Antibody side chains at a charged surface of a ribosomal protein

How do you grip a surface that is mostly charge? This site is crowded with lysines, glutamates and aspartates, with only a few hydrophobic residues among them. Charged groups are comfortable in water, and a binder has to compensate for any water it strips away. Our target is the HS6-type ribosomal protein (S12/L30/L7a) from Clostridia, and our binder is an antibody Fv. Every structure here is modeled, and every verdict on binding is a prediction drawn from those models, with nothing measured.

The target sequence is: MADRIYSFLGLATKAGKIVSGEESCERALKKSLVSLVIVAEDASHNTKKKFLDACKFRNVEFRIFGQKDILGKFTGKNIRSVVAILDKSFSKRLVELIDSSVNNGCGGEDIGKD

The starting antibody is: VH: QVQLQESGPGLVKPSETLSLTCTVSGFSVKNQELHWVRQAPGKGLEWLGVIFGDLGAFYNTPFTSRLTISVDTSKNQFSLKLSSVTAADTAVYYCARLQALALQHWGQGTLVTVSS VL: EIVLTQSPDFQSVTPKEKVTITCRASQSVDDRLHWYQQKPDQSPKLLIKHATTLESGIPSRFSGSGSGTDFTLTINSLEAEDAATYYCQQGLVLPSTFGQGTKLEIK

A model of the two together, with the target as the first chain:
């Protein structure tokens, strides 16, 4: 569920394990500080592509998840297209949660529509 | 339930283009990391490339001039085209989805034979 | 490109024995190494992800270890159904690569 993911982002923010915003995330990537980048679903195509390419160049995990306003809220900001997670343990947990939420959100468990 | 299924012609003539489609259910191909892998008869697994939804693709080095991977979000499909094929391109072709950390979901595979 | 070299290429094994398969990377892949099982005429099946994490539904006789360049898949008490080809794969660096495979047969 998306609520668990946003709650965990809030915990990571309080632990000082997140930076947010395009410029800050770019700087953190260049310093090799980032384990995961999350880009909002409603971010521009250009923003998504820029961070995908940067992450693949630097072997950093990349996910598209959430909305700009909600990512901002749970990272203590107004609106954020991009957040970067600086801790490997937080990153692995977030990846597991995000990927599980996509599976649970598609088609549900109540039907086999094949 | 997540499912992937490859489809396309089983026989392709040399010098022509091999074209395959992976139809997926249980998730949207948008914003997902989707891979193609092949296996020549009696041989090991060979990674071909990956597409990241509608954001672009990355190809294994020997294939950069011949391989195109694309996505059709309206049909919830992604596709592979391999041009100028030879007998060396005869293989079982698999589509696969990255989940969490690894290629967790695989299609059944489809054999493509390149022969006159 | 990161080359993954598996050892052995082939092993004929007796049920109940411990089997060890190794995978060596030409440069560090941290823990981004995964193991797959492939039975004849079937798709590969994920066994272990991130070097040591057992995939849901995989029997506990399978385990993985290692990080960096040297990785091991262990089957602690081999069963007849474990006859298959096993592949390691690194997912850290594009292009992703697979080892050449290790075929296990039952004596």
């Amino acid at each position: 569920m998306a609520d668990r993911i946003y709650s965990f982002l809030g915990l990571a923010t309080k632990a000082g394990k997140i930076v947010s915003g395009e410029e800050s995330c770019e700087r953190a990537l260049k310093k090799s500080l980032v384990s995961l980048v999350i880009v909002a679903e409603d971010a521009s195509h250009n923003t998504k592509k820029k961070f995908l390419d940067a992450c693949k160049f630097r072997n950093v995990e990349f996910r598209i998840f959430g909305q700009k306003d909600i990512l901002g809220k749970f990272t203590g900001k107004n609106i954020r297209s991009v957040v970067a997670i600086l801790d490997k343990s937080f990153s692995k947990r977030l990846v597991e949660l995000i990927d599980s939420s996509v599976n649970n959100g598609c088609g549900g468990e109540d039907i086999g529509k094949d | 339930q997540v499912q992937l299924q490859e489809s396309g012609p089983g026989l392709v003539k040399p010098s022509e283009t091999l074209s395959l489609t992976c139809t997926v259910s249980g998730f949207s191909v948008k914003n997902q990391e989707l891979h193609w892998v092949r296996q020549a008869p009696g041989k090991g697994l060979e990674w071909l490339g990956v597409i990241f939804g509608d954001l672009g693709a990355f190809y294994n080095t020997p294939f950069t001039s011949r391989l195109t991977i694309s996505v059709d979000t309206s049909k919830n499909q992604f596709s592979l085209k391999l041009s100028s094929v030879t007998a060396a391109d005869t293989a079982v072709y698999y589509c696969a989805r990255l989940q969490a950390l690894a290629l967790q979901h695989w299609g059944q595979g489809t054999l493509v034979t390149v022969s006159s | 490109e990161i080359v993954l070299t598996q050892s052995p290429d082939f092993q004929s094994v007796t049920p109940k024995e411990k089997v060890t398969i190794t995978c060596r990377a030409s440069q560090s892949v941290d823990d981004r190494l995964h193991w797959y099982q492939q039975k004849p005429d079937q798709s590969p099946k994920l066994l272990i992800k991130h070097a040591t994490t057992l995939e849901s539904g995989i029997p506990s006789r399978f385990s993985g270890s290692g990080s960096g360049t040297d990785f091991t898949l262990t089957i602690n008490s081999l069963e007849a159904e474990d006859a298959a080809t096993y592949y390691c794969q690194q997912g850290l660096v594009l292009p992703s690569t697979f080892g050449q495979g290790t075929k296990l047969e039952i004596k």

Residues are numbered sequentially along each chain, without an antibody numbering scheme. In the starting model, heavy F52 and L55 lie against the target helix that carries L52, while the third heavy loop meets another helix around target V95 and D99. Light R32 forms a salt bridge with target E61, on a strand. We compare each design with the best so far, the current lead, beginning with this antibody.

1. Carrying heavy F52K/Q99F, the antibody is predicted to bind better than the start. Heavy K52 keeps the contact with target L52 and adds target F62, though its charge sits near the like charge of target R63. Heavy F99 gives up glutamine's hydrogen bond to target N103 and lies against target D99 and S100. Elsewhere, heavy R97 gains a hydrogen bond to the target D99 backbone, while heavy F58 and light H50 lose their packing. We cannot divide the credit between two simultaneous changes, and both go forward.

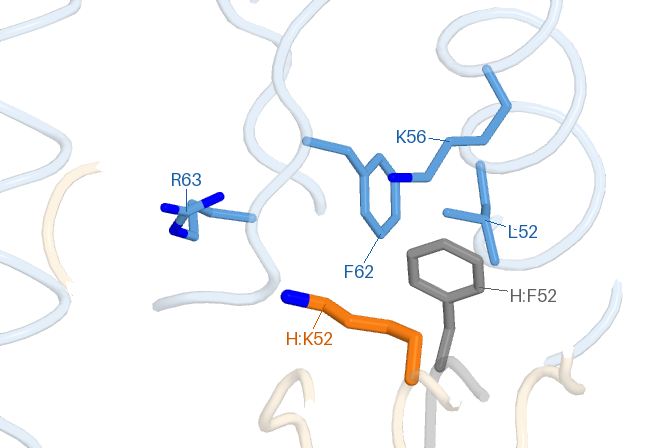
Heavy F52K beside target L52, K56, F62 and R63, with the old side chain in gray, the new one in orange and target residues in blue. Throughout, dashed lines are the polar contacts of just the one model drawn; the discussion ignores those that don't recur across predictions.

2. Here is the call for light D31W: predicted binding is far down. In the current lead, this aspartate in the first light loop forms a salt bridge with target K92. Tryptophan removes the charge and adds a large ring, and the model finds no reliable placement for the antibody. Either the lost charge or the bulk could be responsible.

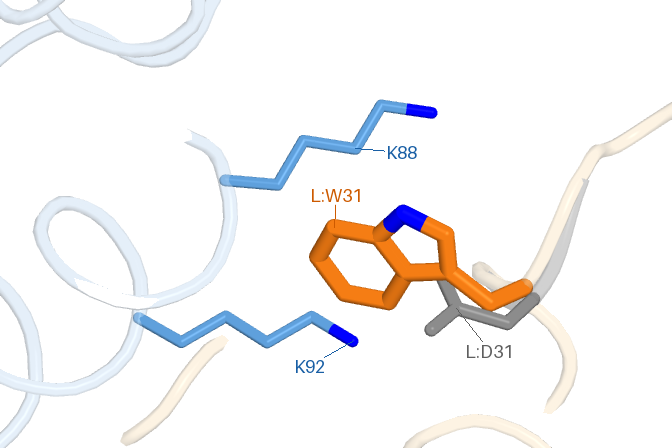
Light D31W, laid onto the earlier design's pose, near target K88 and K92.

3. Light D31N is predicted to destabilize the complex severely. Asparagine has nearly the shape of aspartate, but it cannot form the salt bridge with target K92, and again the binding geometry is uncertain. Since bulk hardly changes this time, the likely explanation for both results is the missing negative charge. Light D31 stays.

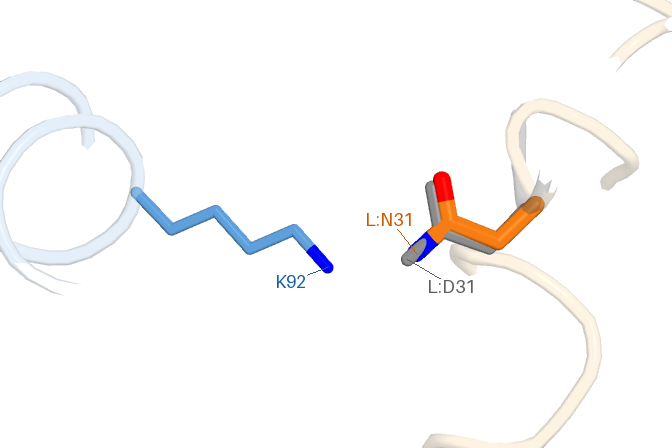
Light D31N, laid onto the earlier design's pose, beside target K92.

4. Predicted affinity after heavy L101M is improved. Leucine, in the third heavy loop, touches target E61 and V95. Methionine keeps both and also reaches target K92, while heavy L55 gains packing against target K49. A longer, unbranched side chain plausibly fits better along the valine and the carbon stems of the charged residues. This design becomes the current lead.

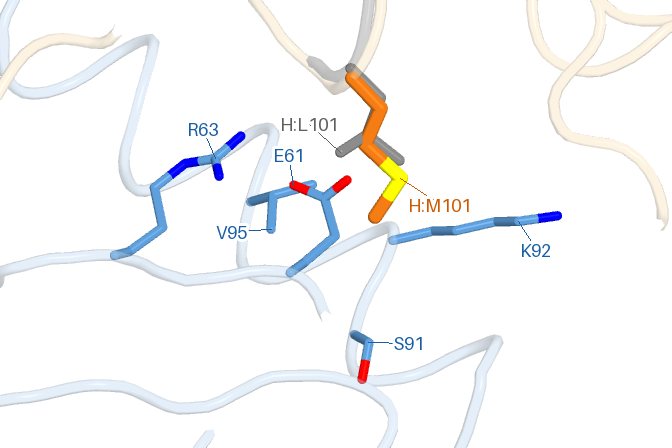
Heavy L101M among target E61, R63, S91, K92 and V95.

5. With heavy F99H, the antibody is expected to bind far less well than the current lead. Phenylalanine covers target D99 and S100, whereas histidine keeps only D99. A backbone hydrogen bond between heavy G26 and target N104 also goes, as does the packing of heavy L55 against target K49. The smaller, more polar ring seems to cover this helix less effectively, so we keep phenylalanine.

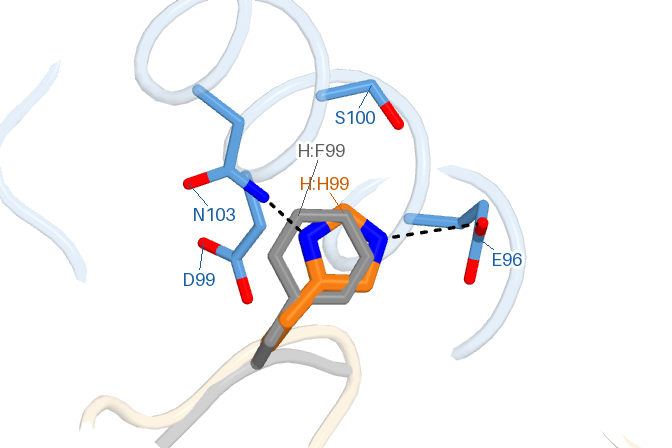
Heavy F99H beside target E96, D99, S100 and N103.

6. For heavy L55Q/light L92H, the call is that predicted binding is sharply down. In the current lead, heavy L55 nestles among target H45, K48, K49, L52 and F62, and light L92, in the third light loop, rests against target N59. Both changes make a hydrophobic contact more polar, which may be the cost. But the new complex is too uncertain to inspect, and we cannot blame either change alone. Neither is kept.

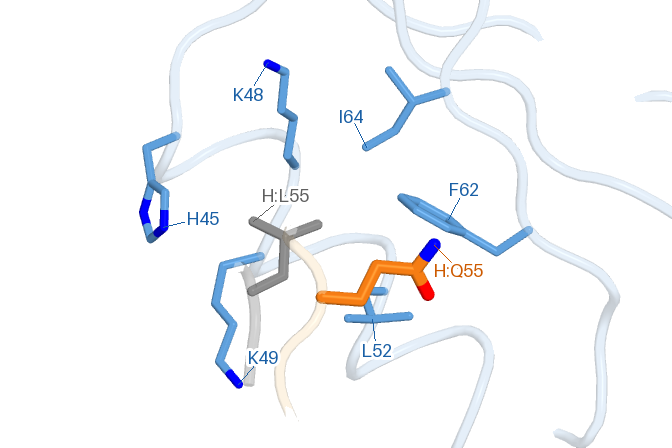
Heavy L55Q, laid onto the earlier design's pose, among target H45, K48, K49, L52 and F62.

7. Heavy L98E strongly destabilizes the modeled complex. This leucine in the third heavy loop only grazes target E61, R63 and D99. With glutamate, the antibody docks differently, and the new side chain forms a salt bridge with target K14, outside the original site. Perhaps another acid is unwelcome near two target acids. Notice that a new salt bridge need not mean a better design. The leucine stays.

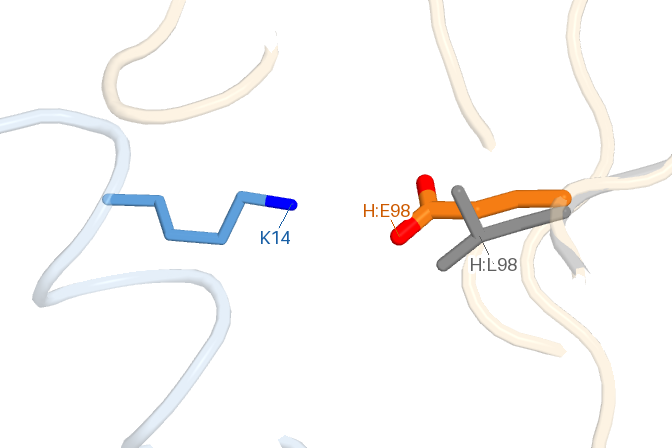
Heavy L98E beside target K14, with the earlier antibody laid onto this design's pose.

8. Computed affinity after heavy L55W is greatly reduced. Tryptophan keeps target H45 and L52 and reaches I64, but it loses leucine's contacts with target K48, K49 and F62. Its neighbor, heavy D54, also loses a backbone hydrogen bond to target H45. The ring is probably too large to let the second heavy loop settle against the helix, and we set it aside.

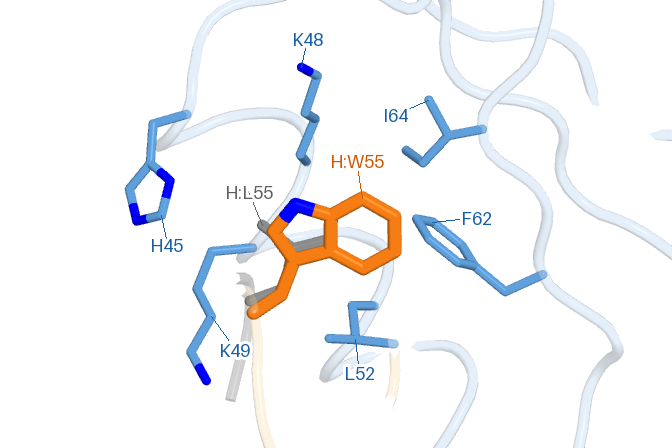
Heavy L55W among target H45, K48, K49, L52, F62 and I64.

9. Carrying heavy F99L, the antibody is badly impaired in predicted binding. Leucine remains hydrophobic, but it lacks the flat face that phenylalanine presents to target D99 and S100, and no dependable arrangement emerges. Taken with histidine, this suggests that the position needs both a broad ring and a nonpolar surface. Heavy F99 remains.

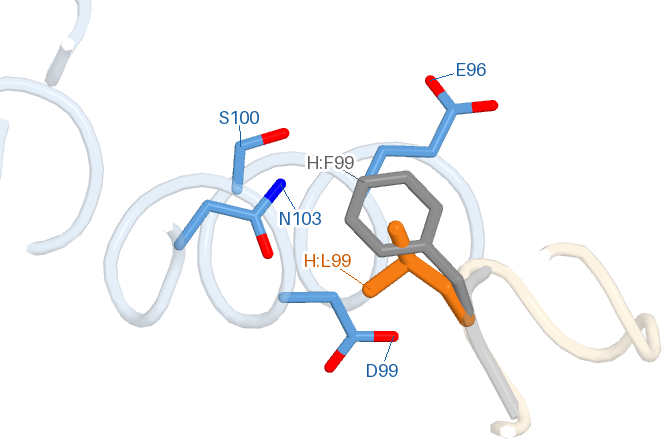
Heavy F99L, laid onto the earlier design's pose, near target E96, D99, S100 and N103.

10. The call for heavy M101N is that modeled binding falls steeply. Asparagine makes hydrogen bonds to target E61 and R63, but abandons methionine's contacts with target K92 and V95. Heavy K52 and R97 also lose hydrogen bonds to the target backbone, and heavy L55 loses packing against target K49. The new bonds may do little more than replace bonds to water, leaving the lost contacts unpaid for. We keep methionine.

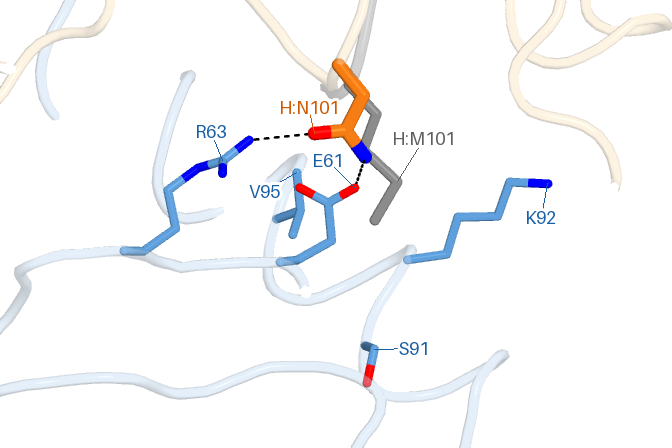
Heavy M101N among target E61, R63, S91, K92 and V95.

11. Heavy L55V is predicted to stabilize the complex. Valine holds on to target K48, K49 and L52, while giving up target H45 and F62 and the backbone hydrogen bond to K49. Nearby, heavy F58 regains its contact with target K56. A compact hydrophobic residue may let the whole loop sit better, which would also fit the tryptophan result. This is now the current lead.

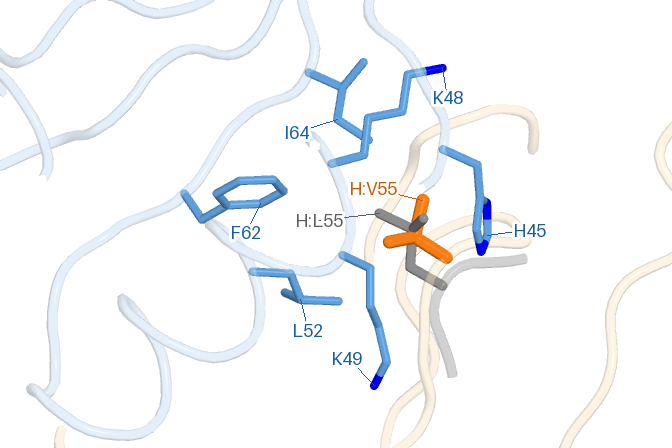
Heavy L55V among target H45, K48, K49, L52, F62 and I64.

12. Expected affinity after heavy K52F, a return to the starting residue, is improved. Lysine touches target L52 and F62 and hydrogen bonds to the F62 backbone, but sits close to target R63. Phenylalanine lies against target L52 and K56 instead. Removing that positive charge plausibly helps, even though heavy E33 now approaches the like charge of target E61. We carry the change forward. It also hints that heavy Q99F drove the gain in the first design, although that change is never tested alone.

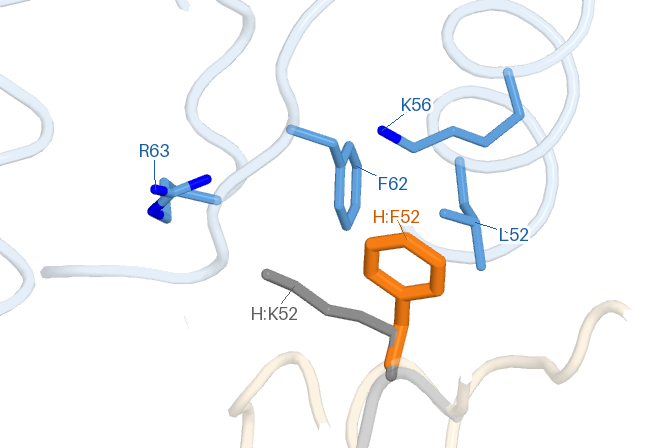
Heavy K52F beside target L52, K56, F62 and R63.

13. With heavy F52Y/F99H, the antibody is predicted to bind far worse than the current lead. The two phenylalanines rest on separate helices, heavy F52 against target L52 and K56, and heavy F99 against target D99 and S100. With both made more polar, the model gives no trustworthy contacts. Histidine is the natural suspect, since it fares poorly alone, but tyrosine could contribute. Both changes are dropped.

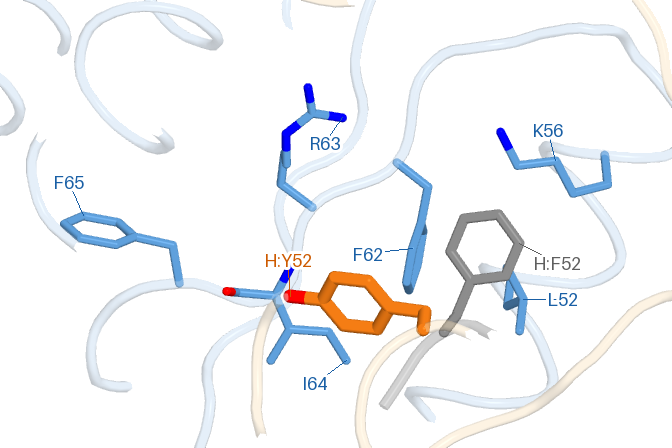
Heavy F52Y, laid onto the earlier design's pose, near target L52, K56, F62, R63, I64 and F65.

14. Here is the call for heavy S28V: predicted binding is about flat. Serine, in the first heavy loop, touches target I111, while valine merely brushes target V102. This looks like a peripheral contact that contributes little either way. The current lead stands.

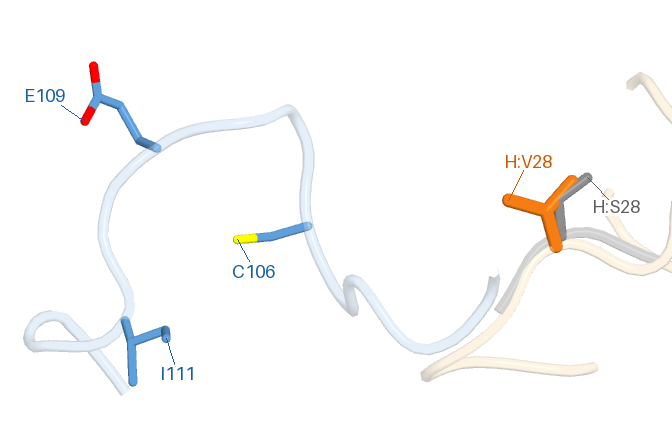
Heavy S28V near target C106, E109 and I111.

15. Heavy F52Y/F58Y leaves the predicted stability of the complex essentially unchanged. Both rings still lie against target L52 and K56. Heavy Y52 adds a hydrogen bond to target K56, and heavy Y58 adds one to target D53. Those bonds may just repay the cost of taking polar groups out of water. Tyrosine at heavy 52 is therefore tolerated, at least in this pairing, but the phenylalanines stay.

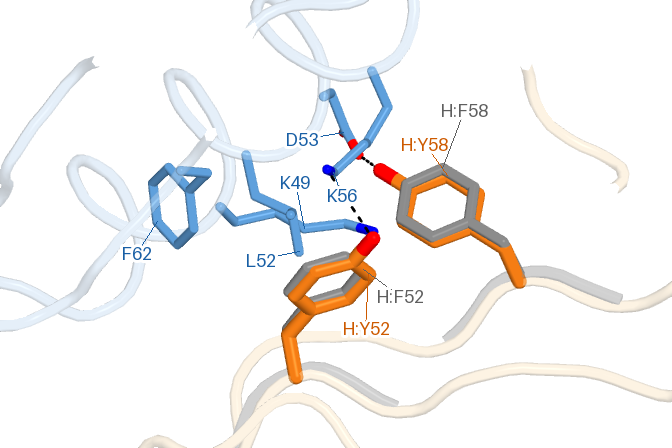
Heavy F52Y/F58Y beside target K49, L52, D53, K56 and F62.

16. Predicted affinity after heavy F52L is much reduced. The antibody shifts to another pose, in which the new leucine touches target S7 instead of the patch at target L52 and K56. An aromatic face may be what best seats this loop on the helix. Lysine holds the site without a ring, though less well, perhaps helped by its reach and its hydrogen bond. We keep heavy F52.

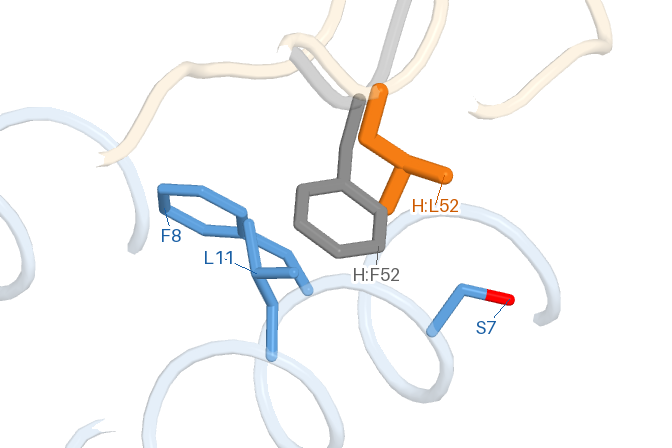
Heavy F52L near target S7, F8 and L11, with the earlier antibody laid onto this design's pose.

The best of the series is design 12, which differs from the start by heavy L55V/Q99F/L101M. It is predicted to bind far better than the starting antibody, and its interface is modeled with confidence.

Its sequence is: VH: QVQLQESGPGLVKPSETLSLTCTVSGFSVKNQELHWVRQAPGKGLEWLGVIFGDVGAFYNTPFTSRLTISVDTSKNQFSLKLSSVTAADTAVYYCARLFAMALQHWGQGTLVTVSS VL: EIVLTQSPDFQSVTPKEKVTITCRASQSVDDRLHWYQQKPDQSPKLLIKHATTLESGIPSRFSGSGSGTDFTLTINSLEAEDAATYYCQQGLVLPSTFGQGTKLEIK

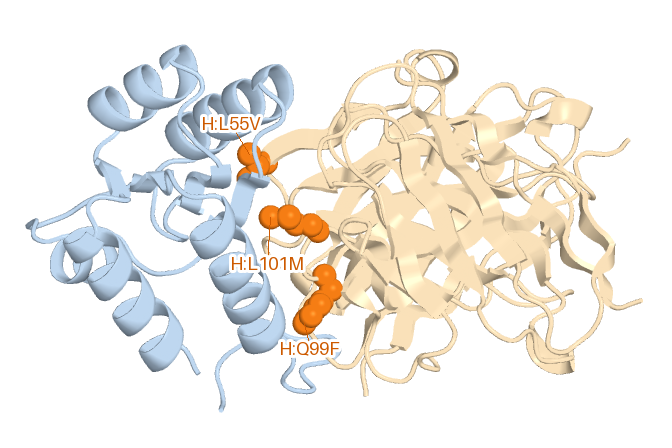
The whole final complex, with the target in pale blue, the antibody in pale orange and the side chains that differ from the start as orange spheres.

So what does this target want? For all its charge, the predictions favor well-fitted nonpolar side chains on its two helices. Around target K48, K49, L52 and K56, they favor a compact valine at heavy 55 and aromatic rings at heavy 52 and 58, where a pair of tyrosines does about as well as a pair of phenylalanines. On the other helix, they favor phenylalanine at heavy 99, over target D99 and S100, and flexible methionine at heavy 101, reaching target K92 and V95.

They also favor a negative charge at light 31, opposite target K92. The salt bridge from light R32 to target E61 persists in the final model, though no design tests it. The predictions argue against neutralizing light 31, placing an acid at heavy 98, crowding heavy 55 with a large ring, and replacing the rings at heavy 52 or 99 with leucine. They likewise disfavor histidine at heavy 99 and a short polar residue at heavy 101. In these models, a new hydrogen bond is a poor trade for a well-fitted hydrophobic contact.